Mutating a nanobody against the cell division protein FtsA

The target was FtsA from Chloroflexota, or possibly one domain of it. The site combined strands, a neighbouring helix and adjoining loops. All structures and changes in binding described here were computed, and none was measured.

Target sequence: MKRRQIAAIDVGTSKICTVMADTENGDLRILGVGVVPSRGLQKGMVVNLNEAKEAIRESVSMAENCWL

Starting nanobody: QVQLVESGGGSVQAGGSLRLSCAASGNTSSLNTMGWFRQGPGKEREGVASILILFDVTYYTDSVKGRFTISQDNAKNTIYLQMNSLKPEDTAMYFCAGSRSVNLKLGLPGAYDYWGRGTQVTVSS

Modelled complex:
Amino acid sequence: MKRRQIAAIDVGTSKICTVMADTENGDLRILGVGVVPSRGLQKGMVVNLNEAKEAIRESVSMAENCWL
Amino acid sequence: QVQLVESGGGSVQAGGSLRLSCAASGNTSSLNTMGWFRQGPGKEREGVASILILFDVTYYTDSVKGRFTISQDNAKNTIYLQMNSLKPEDTAMYFCAGSRSVNLKLGLPGAYDYWGRGTQVTVSS
């Protein structure tokens, strides 16, 4: 029995989405999701680095606290 | 093209520490995500730690949280993995990986474009 932990952070211009999941024998289980509005990004360009970092970290925190 | 070279592996007693380095060369401005994977005997390759380079945002698999720290030195195009409180279960070939994508992915080796050859870490009890 193998269980692998997966996390993905999708840094988009409009929204940042963090998904936490694991797999067991090919079956995917979503453990948590965090979606926040993007800040500090415009058309894929960083216009405010500190705001972008903060928004990314907010998405991760939300996913970690929203365990199913 | 990007080349990744790991160093710092070796043998250590349980409870010990090692620091791995991964130096990137070539077109390193295209690297947006880097991370560490490991593969133990008879096991699938698993994600250990990942970092979004530009944003300095890190993420760790649960089994290493509090013991391992991923960090970067952008002036040297190098990431590190500080491994403390090592356990025999940490024994594995450790691989550095890099991606052109700004998306951080832990545990998804197919999402990475560049790979190092690996460095062996052996933790004896």
């Amino acid at each position: 029995m193998k269980r692998r932990q997966i996390a993905a952070i999708d840094v988009g211009t409009s929204k940042i989405c963090t998904v936490m999941a694991d797999t067991e024998n090919g079956d995917l289980r979503i453990l948590g999701v965090g979606v926040v509005p993007s800040r500090g990004l415009q058309k894929g360009m960083v216009v405010n680095l500190n705001e972008a970092k903060e928004a990314i970290r907010e998405s991760v925190s939300m996913a970690e606290n929203c365990w199913l | 093209q990007v080349q990744l070279v790991e160093s710092g592996g070796g043998s250590v007693q349980a409870g010990g520490s090692l620091r791995l380095s991964c130096a990137a060369s070539g077109n390193t401005s295209s690297l947006n995500t880097m991370g560490w994977f490991r593969q133990g005997p008879g096991k699938e390759r698993e994600g250990v730690a990942s970092i979004l380079i530009l944003f300095d945002v890190t993420y760790y698999t649960d089994s290493v949280k509090g013991r391992f720290t991923i960090s970067q030195d952008n002036a040297k195009n190098t990431i590190y993995l500080q491994m403390n409180s090592l356990k025999p279960e940490d024994t594995a070939m450790y691989f550095c990986a890099g991606s052109r994508s700004v998306n951080l992915k832990l545990g998804l080796p197919g999402a990475y474009d560049y790979w190092g050859r690996g460095t062996q870490v052996t933790v004896s009890s």

Residues are numbered sequentially along each chain, without an antibody numbering scheme. The nanobody's CDR2 loop initially lay against the target's helix, while CDR3 ran along the strand around the target's Ala7 and Ile9. Each mutant was made from the incumbent, the best design at that point, and compared with it.

1. The binder was altered by mutating asparagine 103 to isoleucine. In CDR3, Asn103 had rested against the target's Ile9 and Asp10 and hydrogen-bonded to the backbone of Val11. The predicted grip loosened, and the mutant could not be placed reliably. Isoleucine has no polar side-chain group, so losing that bond may have mattered.

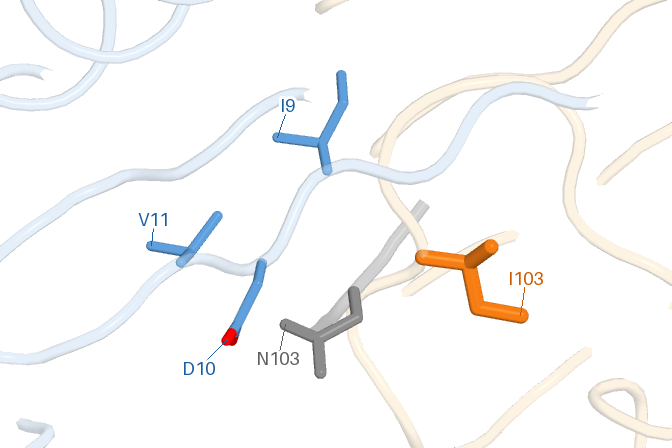
Asparagine 103 to isoleucine, overlaid on the earlier pose near target Ile9, Asp10 and Val11, with the old side chain gray, the new one orange and target residues blue. Each close-up shows one of several predicted models, with close polar atoms joined by dashes; some don't hold up in repeat predictions, and the text doesn't count them.

2. This mutant combined phenylalanine 55 to tyrosine, tyrosine 59 to phenylalanine and asparagine 103 to arginine. In CDR2, Phe55 had touched the target's Val46, Leu49, Ala52, Lys53 and Ile56, and Tyr59 its Ala7, Met20 and Val60. On the prediction, the binder plausibly bound worse, and no dependable pose emerged. A hydroxyl might suit Phe55's largely nonpolar surroundings poorly, but the three effects could not be separated.

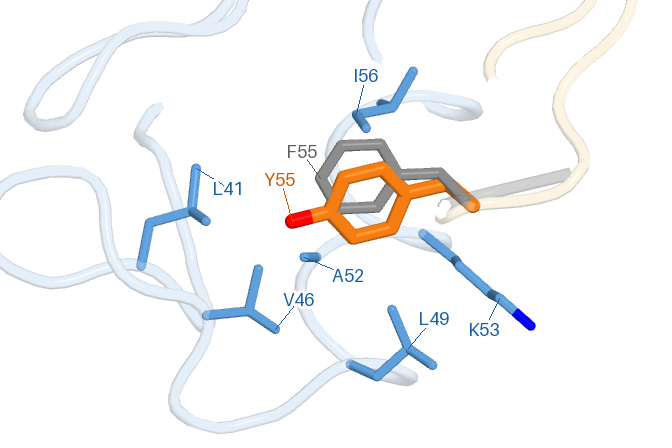
Phenylalanine 55 to tyrosine, overlaid on the earlier pose near target Val46, Leu49, Ala52, Lys53 and Ile56.

3. Leucine 54 to valine was joined by asparagine 103 to aspartate and leucine 104 to tryptophan. Leu54 had touched the target's Leu49, while Leu104 lay against Ile9 and paired with its backbone. My guess from the model was that these mutations weakened binding. The pose was uncertain, though a negative charge near the target's Asp10 and a bulky ring beside the strand were both plausible liabilities.

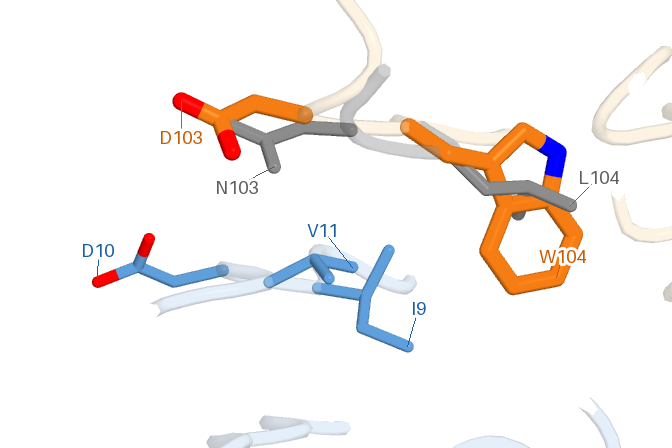
Asparagine 103 to aspartate and leucine 104 to tryptophan, with target Ile9, Asp10 and Val11.

4. Asparagine 103 to lysine replaced the side chain that bonded to the target's Val11 backbone. The outcome was a predicted loss of binding, with no trustworthy placement. Lysine could in principle pair with the target's Asp10, but any such attraction apparently did not make up for losing the short amide.

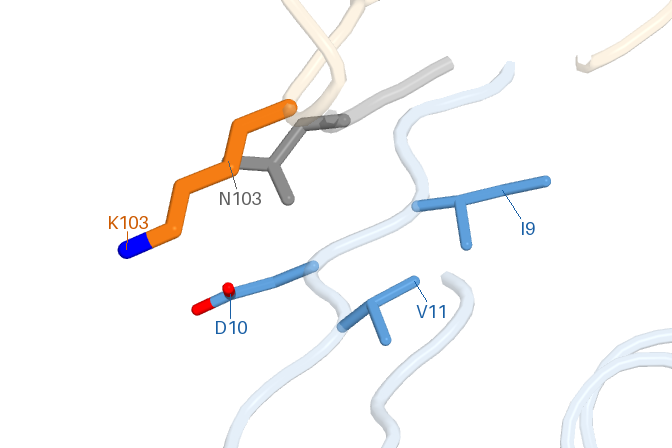
Asparagine 103 to lysine, with target Ile9, Asp10 and Val11.

5. The next mutant carried leucine 54 to valine, aspartate 56 to glutamate and asparagine 103 to tyrosine. Besides the contacts of Leu54 and Asn103 already described, Asp56 had made a hydrogen bond involving backbone with the target's Arg57. Applied to the incumbent, the set disfavored predicted binding and left the pose unresolved. Every mutant so far had removed Asn103, a possible common cause.

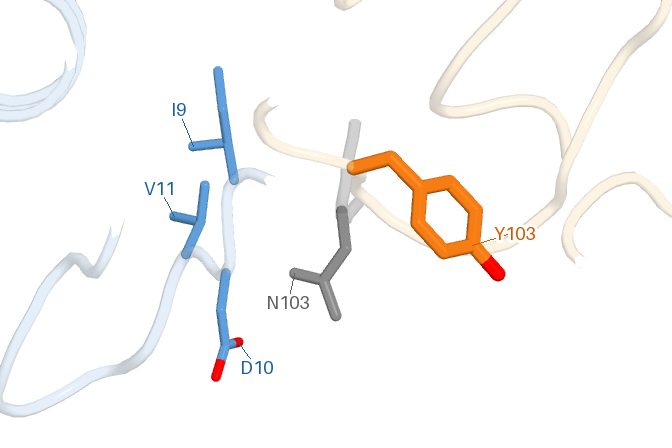
Asparagine 103 to tyrosine, overlaid on the earlier pose near target Ile9, Asp10 and Val11.

6. Leucine 52 to tryptophan, tyrosine 59 to phenylalanine and leucine 104 to isoleucine were made together. Leu52 had touched the target's Ile56, Tyr59 had reached both strand and helix, and Leu104 had paired with Ile9. In silico, affinity declined relative to the incumbent, and no convincing complex formed. All three replacements were hydrophobic, which suggested that shape mattered too.

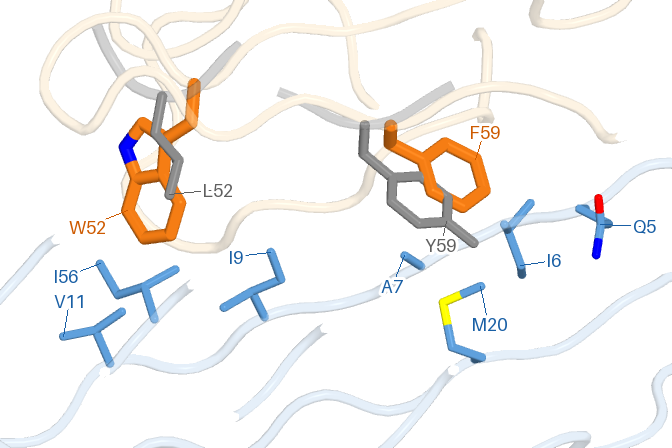
Tyrosine 59 to phenylalanine and leucine 52 to tryptophan, with target Ala7, Ile9, Val11, Met20 and Ile56.

7. The binder was altered by leucine 104 to isoleucine alone, at the residue paired with the target's Ile9. Its modelled grip loosened, and its position became uncertain. Isoleucine branches closer to the backbone than leucine, which may have spoiled the fit against the strand.

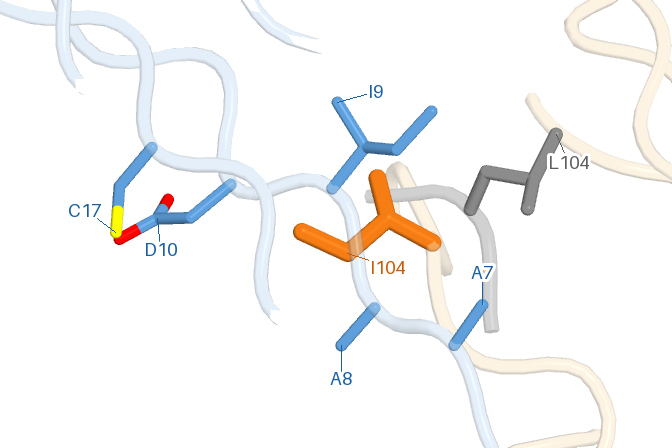
Leucine 104 to isoleucine, overlaid on the earlier pose near target Ala7, Ala8, Ile9 and Asp10.

8. This mutant combined valine 57 to isoleucine, valine 102 to asparagine and asparagine 103 to isoleucine. Val57 had touched the target's Ile56, Val102 had grazed Val11, and Asn103 had bonded to Val11's backbone. The binder plausibly bound far better, by the prediction, and became the incumbent. Ile57 reached the target's Lys53, Ile56 and Arg57, Asn102 brushed Ile9 and Val11, and Ile103 rested on Asp10. Ile103 had fared worse on its own, so its effect seemed to depend on the accompanying mutations.

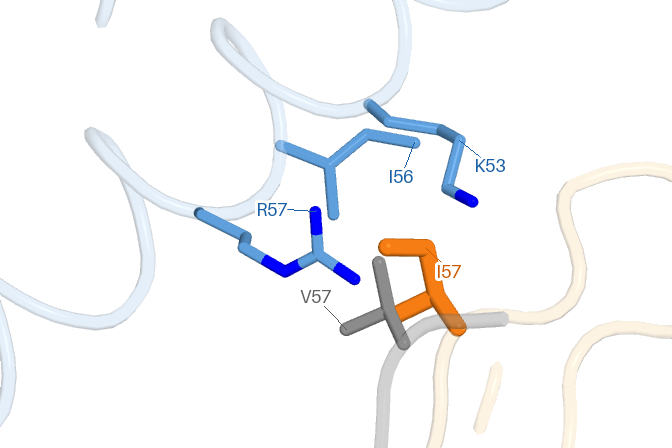
Valine 57 to isoleucine, with target Lys53, Ile56 and Arg57.

9. Leucine 52 to tryptophan was tried singly, with Leu52 now only skimming the target's Val11. My guess from the computed result was that it greatly weakened binding. No reliable pose was found. A lightly engaged residue need not have spare room around it, and the large ring may have crowded the interface or the binder's own loops.

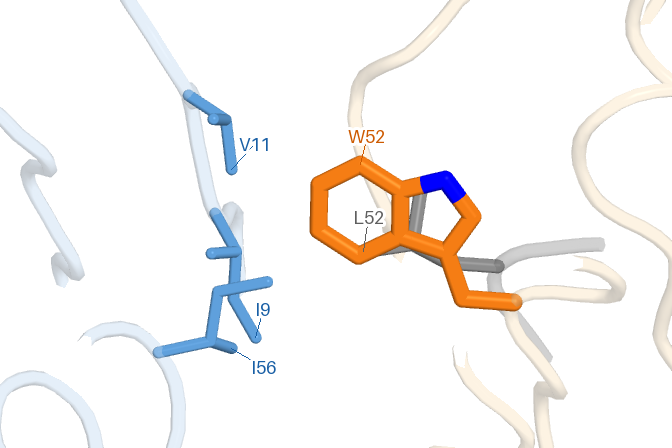
Leucine 52 to tryptophan, with target Ile9, Val11 and Ile56.

10. Isoleucine 103 to asparagine came with leucine 106 to isoleucine and glycine 107 to asparagine. Ile103 had touched the target's Asp10, Leu106 had lain against Ala7 and paired with its backbone, and Gly107 had grazed Gln5 and Ile6. The outcome was a large predicted loss of binding, without a credible pose. Added branching at 106 or a side chain at 107 could have disturbed the strand pairing, but neither was isolated here.

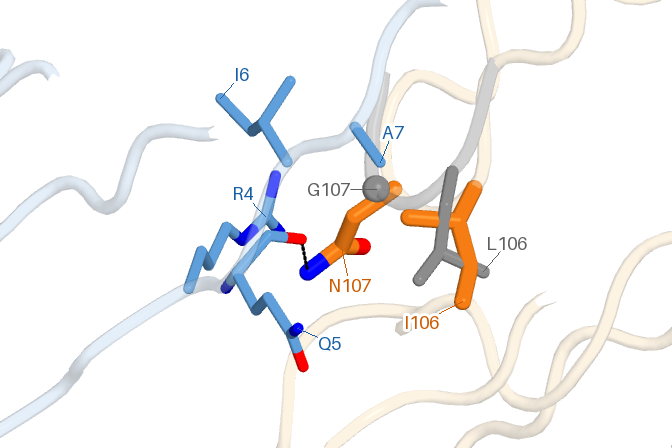
Leucine 106 to isoleucine and glycine 107 to asparagine, with target Arg4, Gln5, Ile6 and Ala7.

11. Isoleucine 57 to valine shortened a side chain that touched the target's Lys53, Ile56 and Arg57. Applied to the incumbent, it was roughly neutral for predicted binding, and Ile57 was kept. Val57 touched only Ile56, so the extra helix contacts seemed to count for little. By inference, the gain in mutant 8 owed more to Asn102, alone or together with Ile103.

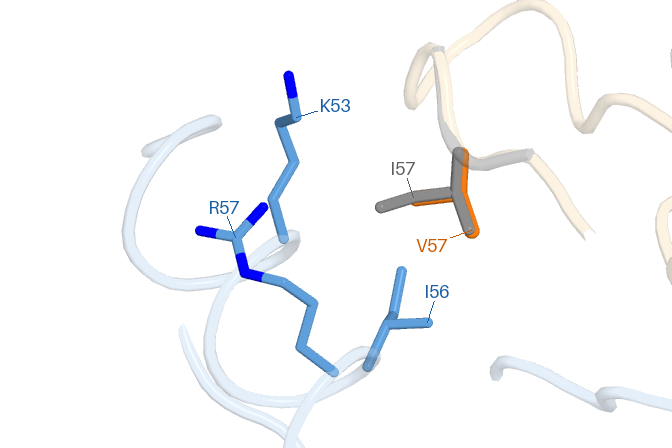
Isoleucine 57 to valine, with target Lys53, Ile56 and Arg57.

12. Leucine 106 to proline changed the residue that lay on the target's Ala7 and shared backbone hydrogen bonding with it. In silico, affinity improved, and this mutant became the incumbent. The pose shifted, leaving Pro106 in faint contact with the target's Gln5. Asn102 now lay against Ile9 and paired with its backbone, Ile103 met Ile6, and Leu104 and Lys105 paired with Ala7. Ile57 lost the target's Arg57, and Tyr59 lost Ala7 and Met20. Proline cannot donate a backbone hydrogen bond, so it probably encouraged a new alignment of CDR3 along the strand.

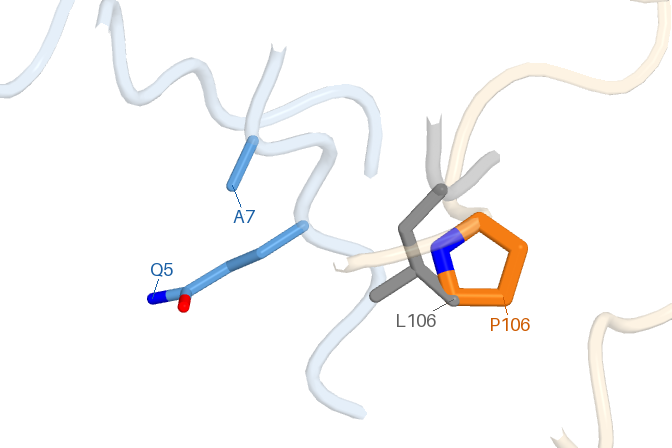
Leucine 106 to proline, with target Gln5 and Ala7.

13. The binder was altered by glycine 107 to asparagine. Gly107's backbone had been hydrogen-bonding with the target's Gln5 and Thr23. The predicted grip loosened sharply. Asn107 touched Arg4 and Gln5, kept the Gln5 pairing and added a side-chain bond to that backbone, while Ile103 gained Ala8. However, the Thr23 bond disappeared, and the binder's Lys105 lost its Gln5 contacts and its pairing with Ala7. The new side chain apparently displaced more valuable interactions than it supplied.

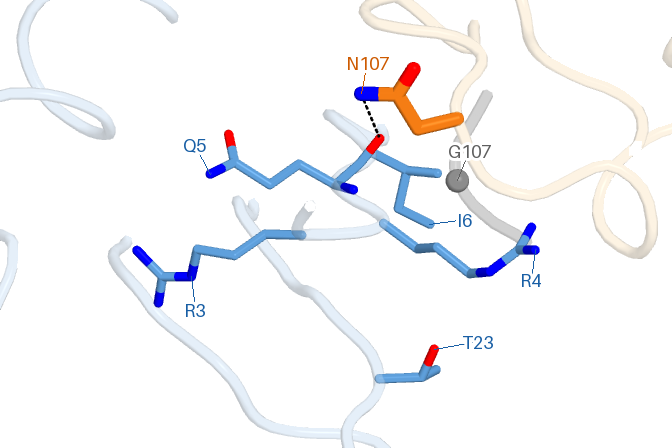
Glycine 107 to asparagine, with target Arg4, Gln5, Ile6 and Thr23.

14. This mutant combined asparagine 32 to serine, leucine 108 to tryptophan and glycine 110 to serine. Leu108 had touched the target's Ile6 and Thr23, while Asn32, in CDR1, and Gly110 had no lasting contact. According to the model, the binder plausibly bound worse. Trp108 extended to the target's Asp22 and Leu28, and neither serine engaged, but Lys105 lost its hydrogen bond to Gln5. That loss, or an indirect effect of the serines, may have outweighed the broader packing.

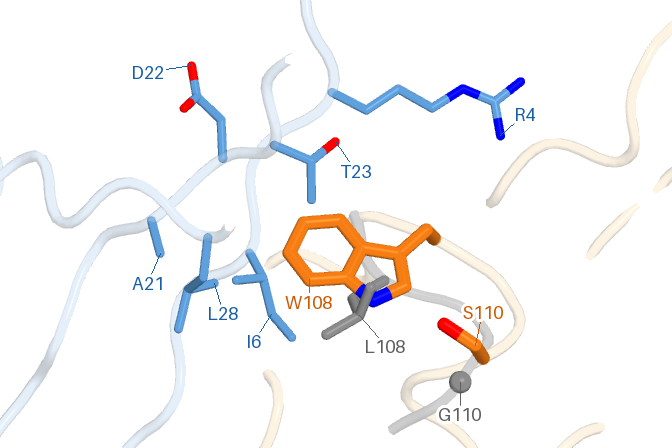
Leucine 108 to tryptophan and glycine 110 to serine, with target Ile6, Asp22, Thr23 and Leu28.

15. Phenylalanine 55 to asparagine was combined with leucine 104 to phenylalanine and proline 109 to arginine. Phe55 had covered the target's Val11, Val46, Ala52 and Ile56, Leu104 had touched Val60 and paired with Ala7, and Pro109 had skimmed Arg4. My guess from the prediction was that binding weakened greatly, and the complex could not be modelled with confidence. Putting a small polar group on a hydrophobic patch was one likely cost, though the other mutations could have contributed.

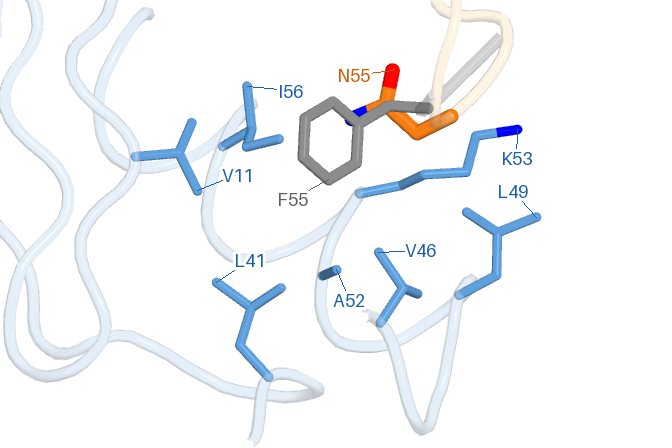
Phenylalanine 55 to asparagine, overlaid on the earlier pose near target Val11, Val46, Ala52 and Ile56.

16. Glycine 107 to methionine put a flexible, nonpolar side chain on the residue bonded to the target's Gln5 and Thr23. The outcome was a large loss of computed binding. Met107 merely leaned on Gln5, without either hydrogen bond. Ile103 gained Ala8, but Lys105 lost its bond to Gln5 and its contact with Met20. Since asparagine had also disturbed Lys105, the position probably needed glycine's smallness or backbone freedom.

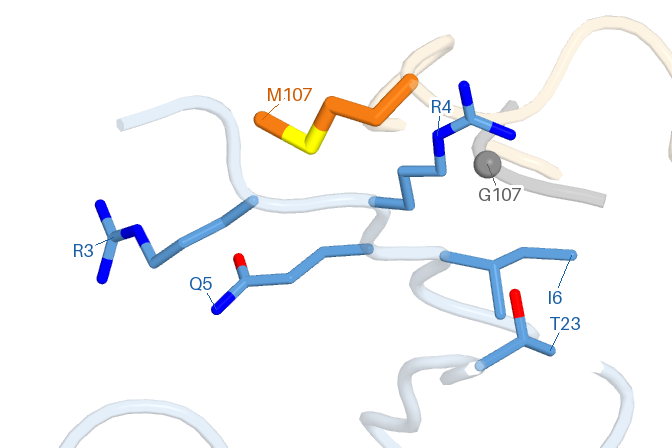
Glycine 107 to methionine, with target Arg4, Gln5, Ile6 and Thr23.

17. Serine 101 to arginine, leucine 108 to tryptophan and tyrosine 112 to tryptophan were made together. Of these CDR3 residues, only Leu108 had touched the target steadily, at Ile6 and Thr23. Applied to the incumbent, the set favored predicted binding and was carried forward. Trp108 again added the target's Asp22 and Leu28, while Arg101 and Trp112 made no persistent contact. Lys105 lost Met20 but this time kept its Gln5 bond. The wider ring plausibly helped, although mutant 14 showed that its presence did not guarantee a gain.

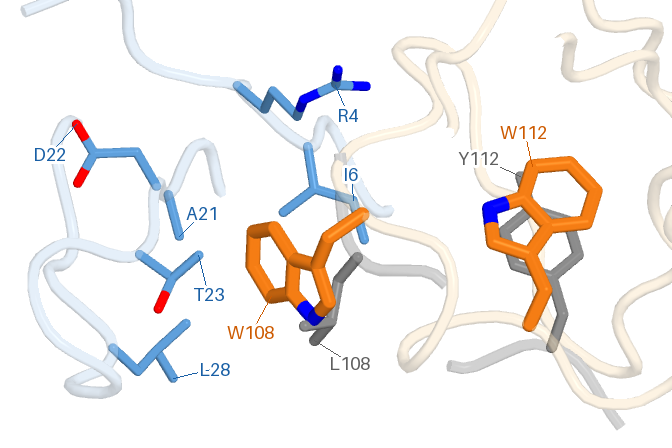
Leucine 108 to tryptophan and tyrosine 112 to tryptophan, with target Ile6, Asp22, Thr23 and Leu28.

18. This mutant carried isoleucine 57 to valine, isoleucine 103 to proline and tryptophan 108 to leucine. Ile57 had touched the target's Lys53 and Ile56, Ile103 its Ile6, and Trp108 the patch from Ile6 to Leu28. In silico, affinity declined steeply, and no secure pose remained. Val57 and Leu108 had each been tolerated earlier, so suspicion fell mainly on proline interrupting the paired stretch of CDR3.

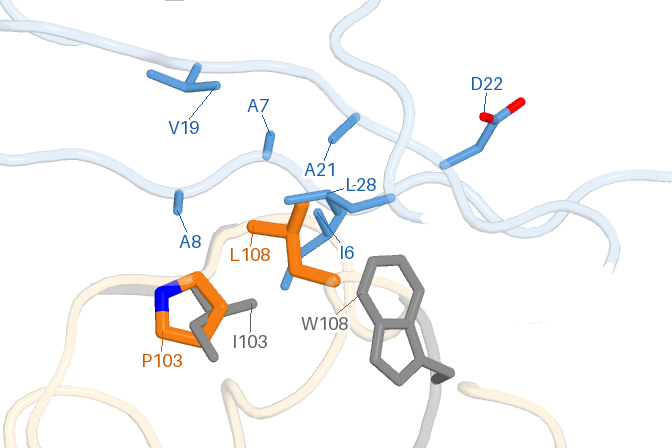
Tryptophan 108 to leucine and isoleucine 103 to proline, overlaid on the earlier pose near target Ile6, Ala7, Ala8, Asp22 and Leu28.

Mutant 17 was the best design overall, with a confidently modelled interface and far better predicted binding than the start. It differed from the start at Ile57, Arg101, Asn102, Ile103, Pro106, Trp108 and Trp112.

Final nanobody: QVQLVESGGGSVQAGGSLRLSCAASGNTSSLNTMGWFRQGPGKEREGVASILILFDITYYTDSVKGRFTISQDNAKNTIYLQMNSLKPEDTAMYFCAGSRRNILKPGWPGAWDYWGRGTQVTVSS

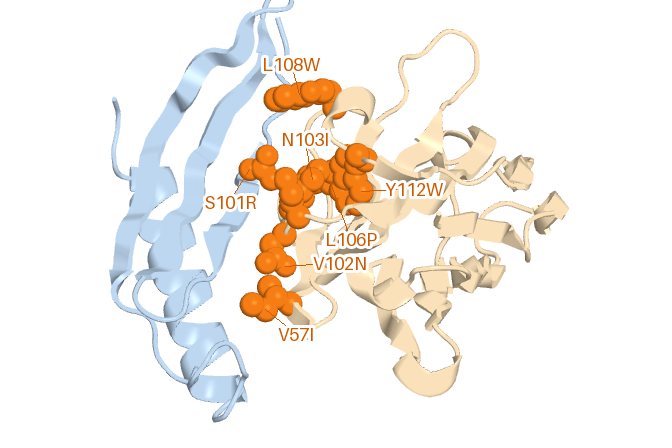
The final complex, with the target pale blue, the binder pale orange and side chains that differ from the start shown as orange spheres.

The predictions favored a CDR3 that paired backbone to backbone with the target: Asn102 with Ile9, Leu104 and Lys105 with Ala7, and Gly107 with Gln5. That alignment came with proline at 106 and appeared to need glycine at 107. Lys105's long, charged side chain also hydrogen-bonded to the target's Gln5 and formed a salt bridge with Glu64, while the framework's Glu44 formed another with Arg4.

Around this pairing, the favored design placed hydrophobic side chains: Ile103 on the target's Ile6, Leu104 on Val60, and Trp108 across Ile6, Asp22, Thr23 and Leu28. In CDR2, Phe55 covered the target's Val11, Val46, Ala52 and Ile56, and valine or isoleucine served about equally at 57. The clearest things to avoid were tryptophan at 52, asparagine or methionine at 107 and, in the starting pose, isoleucine at 104 or a lone swap of Asn103 for isoleucine or lysine. Proline at 103 and a small polar residue at 55 were also suspect, though tested only in combinations.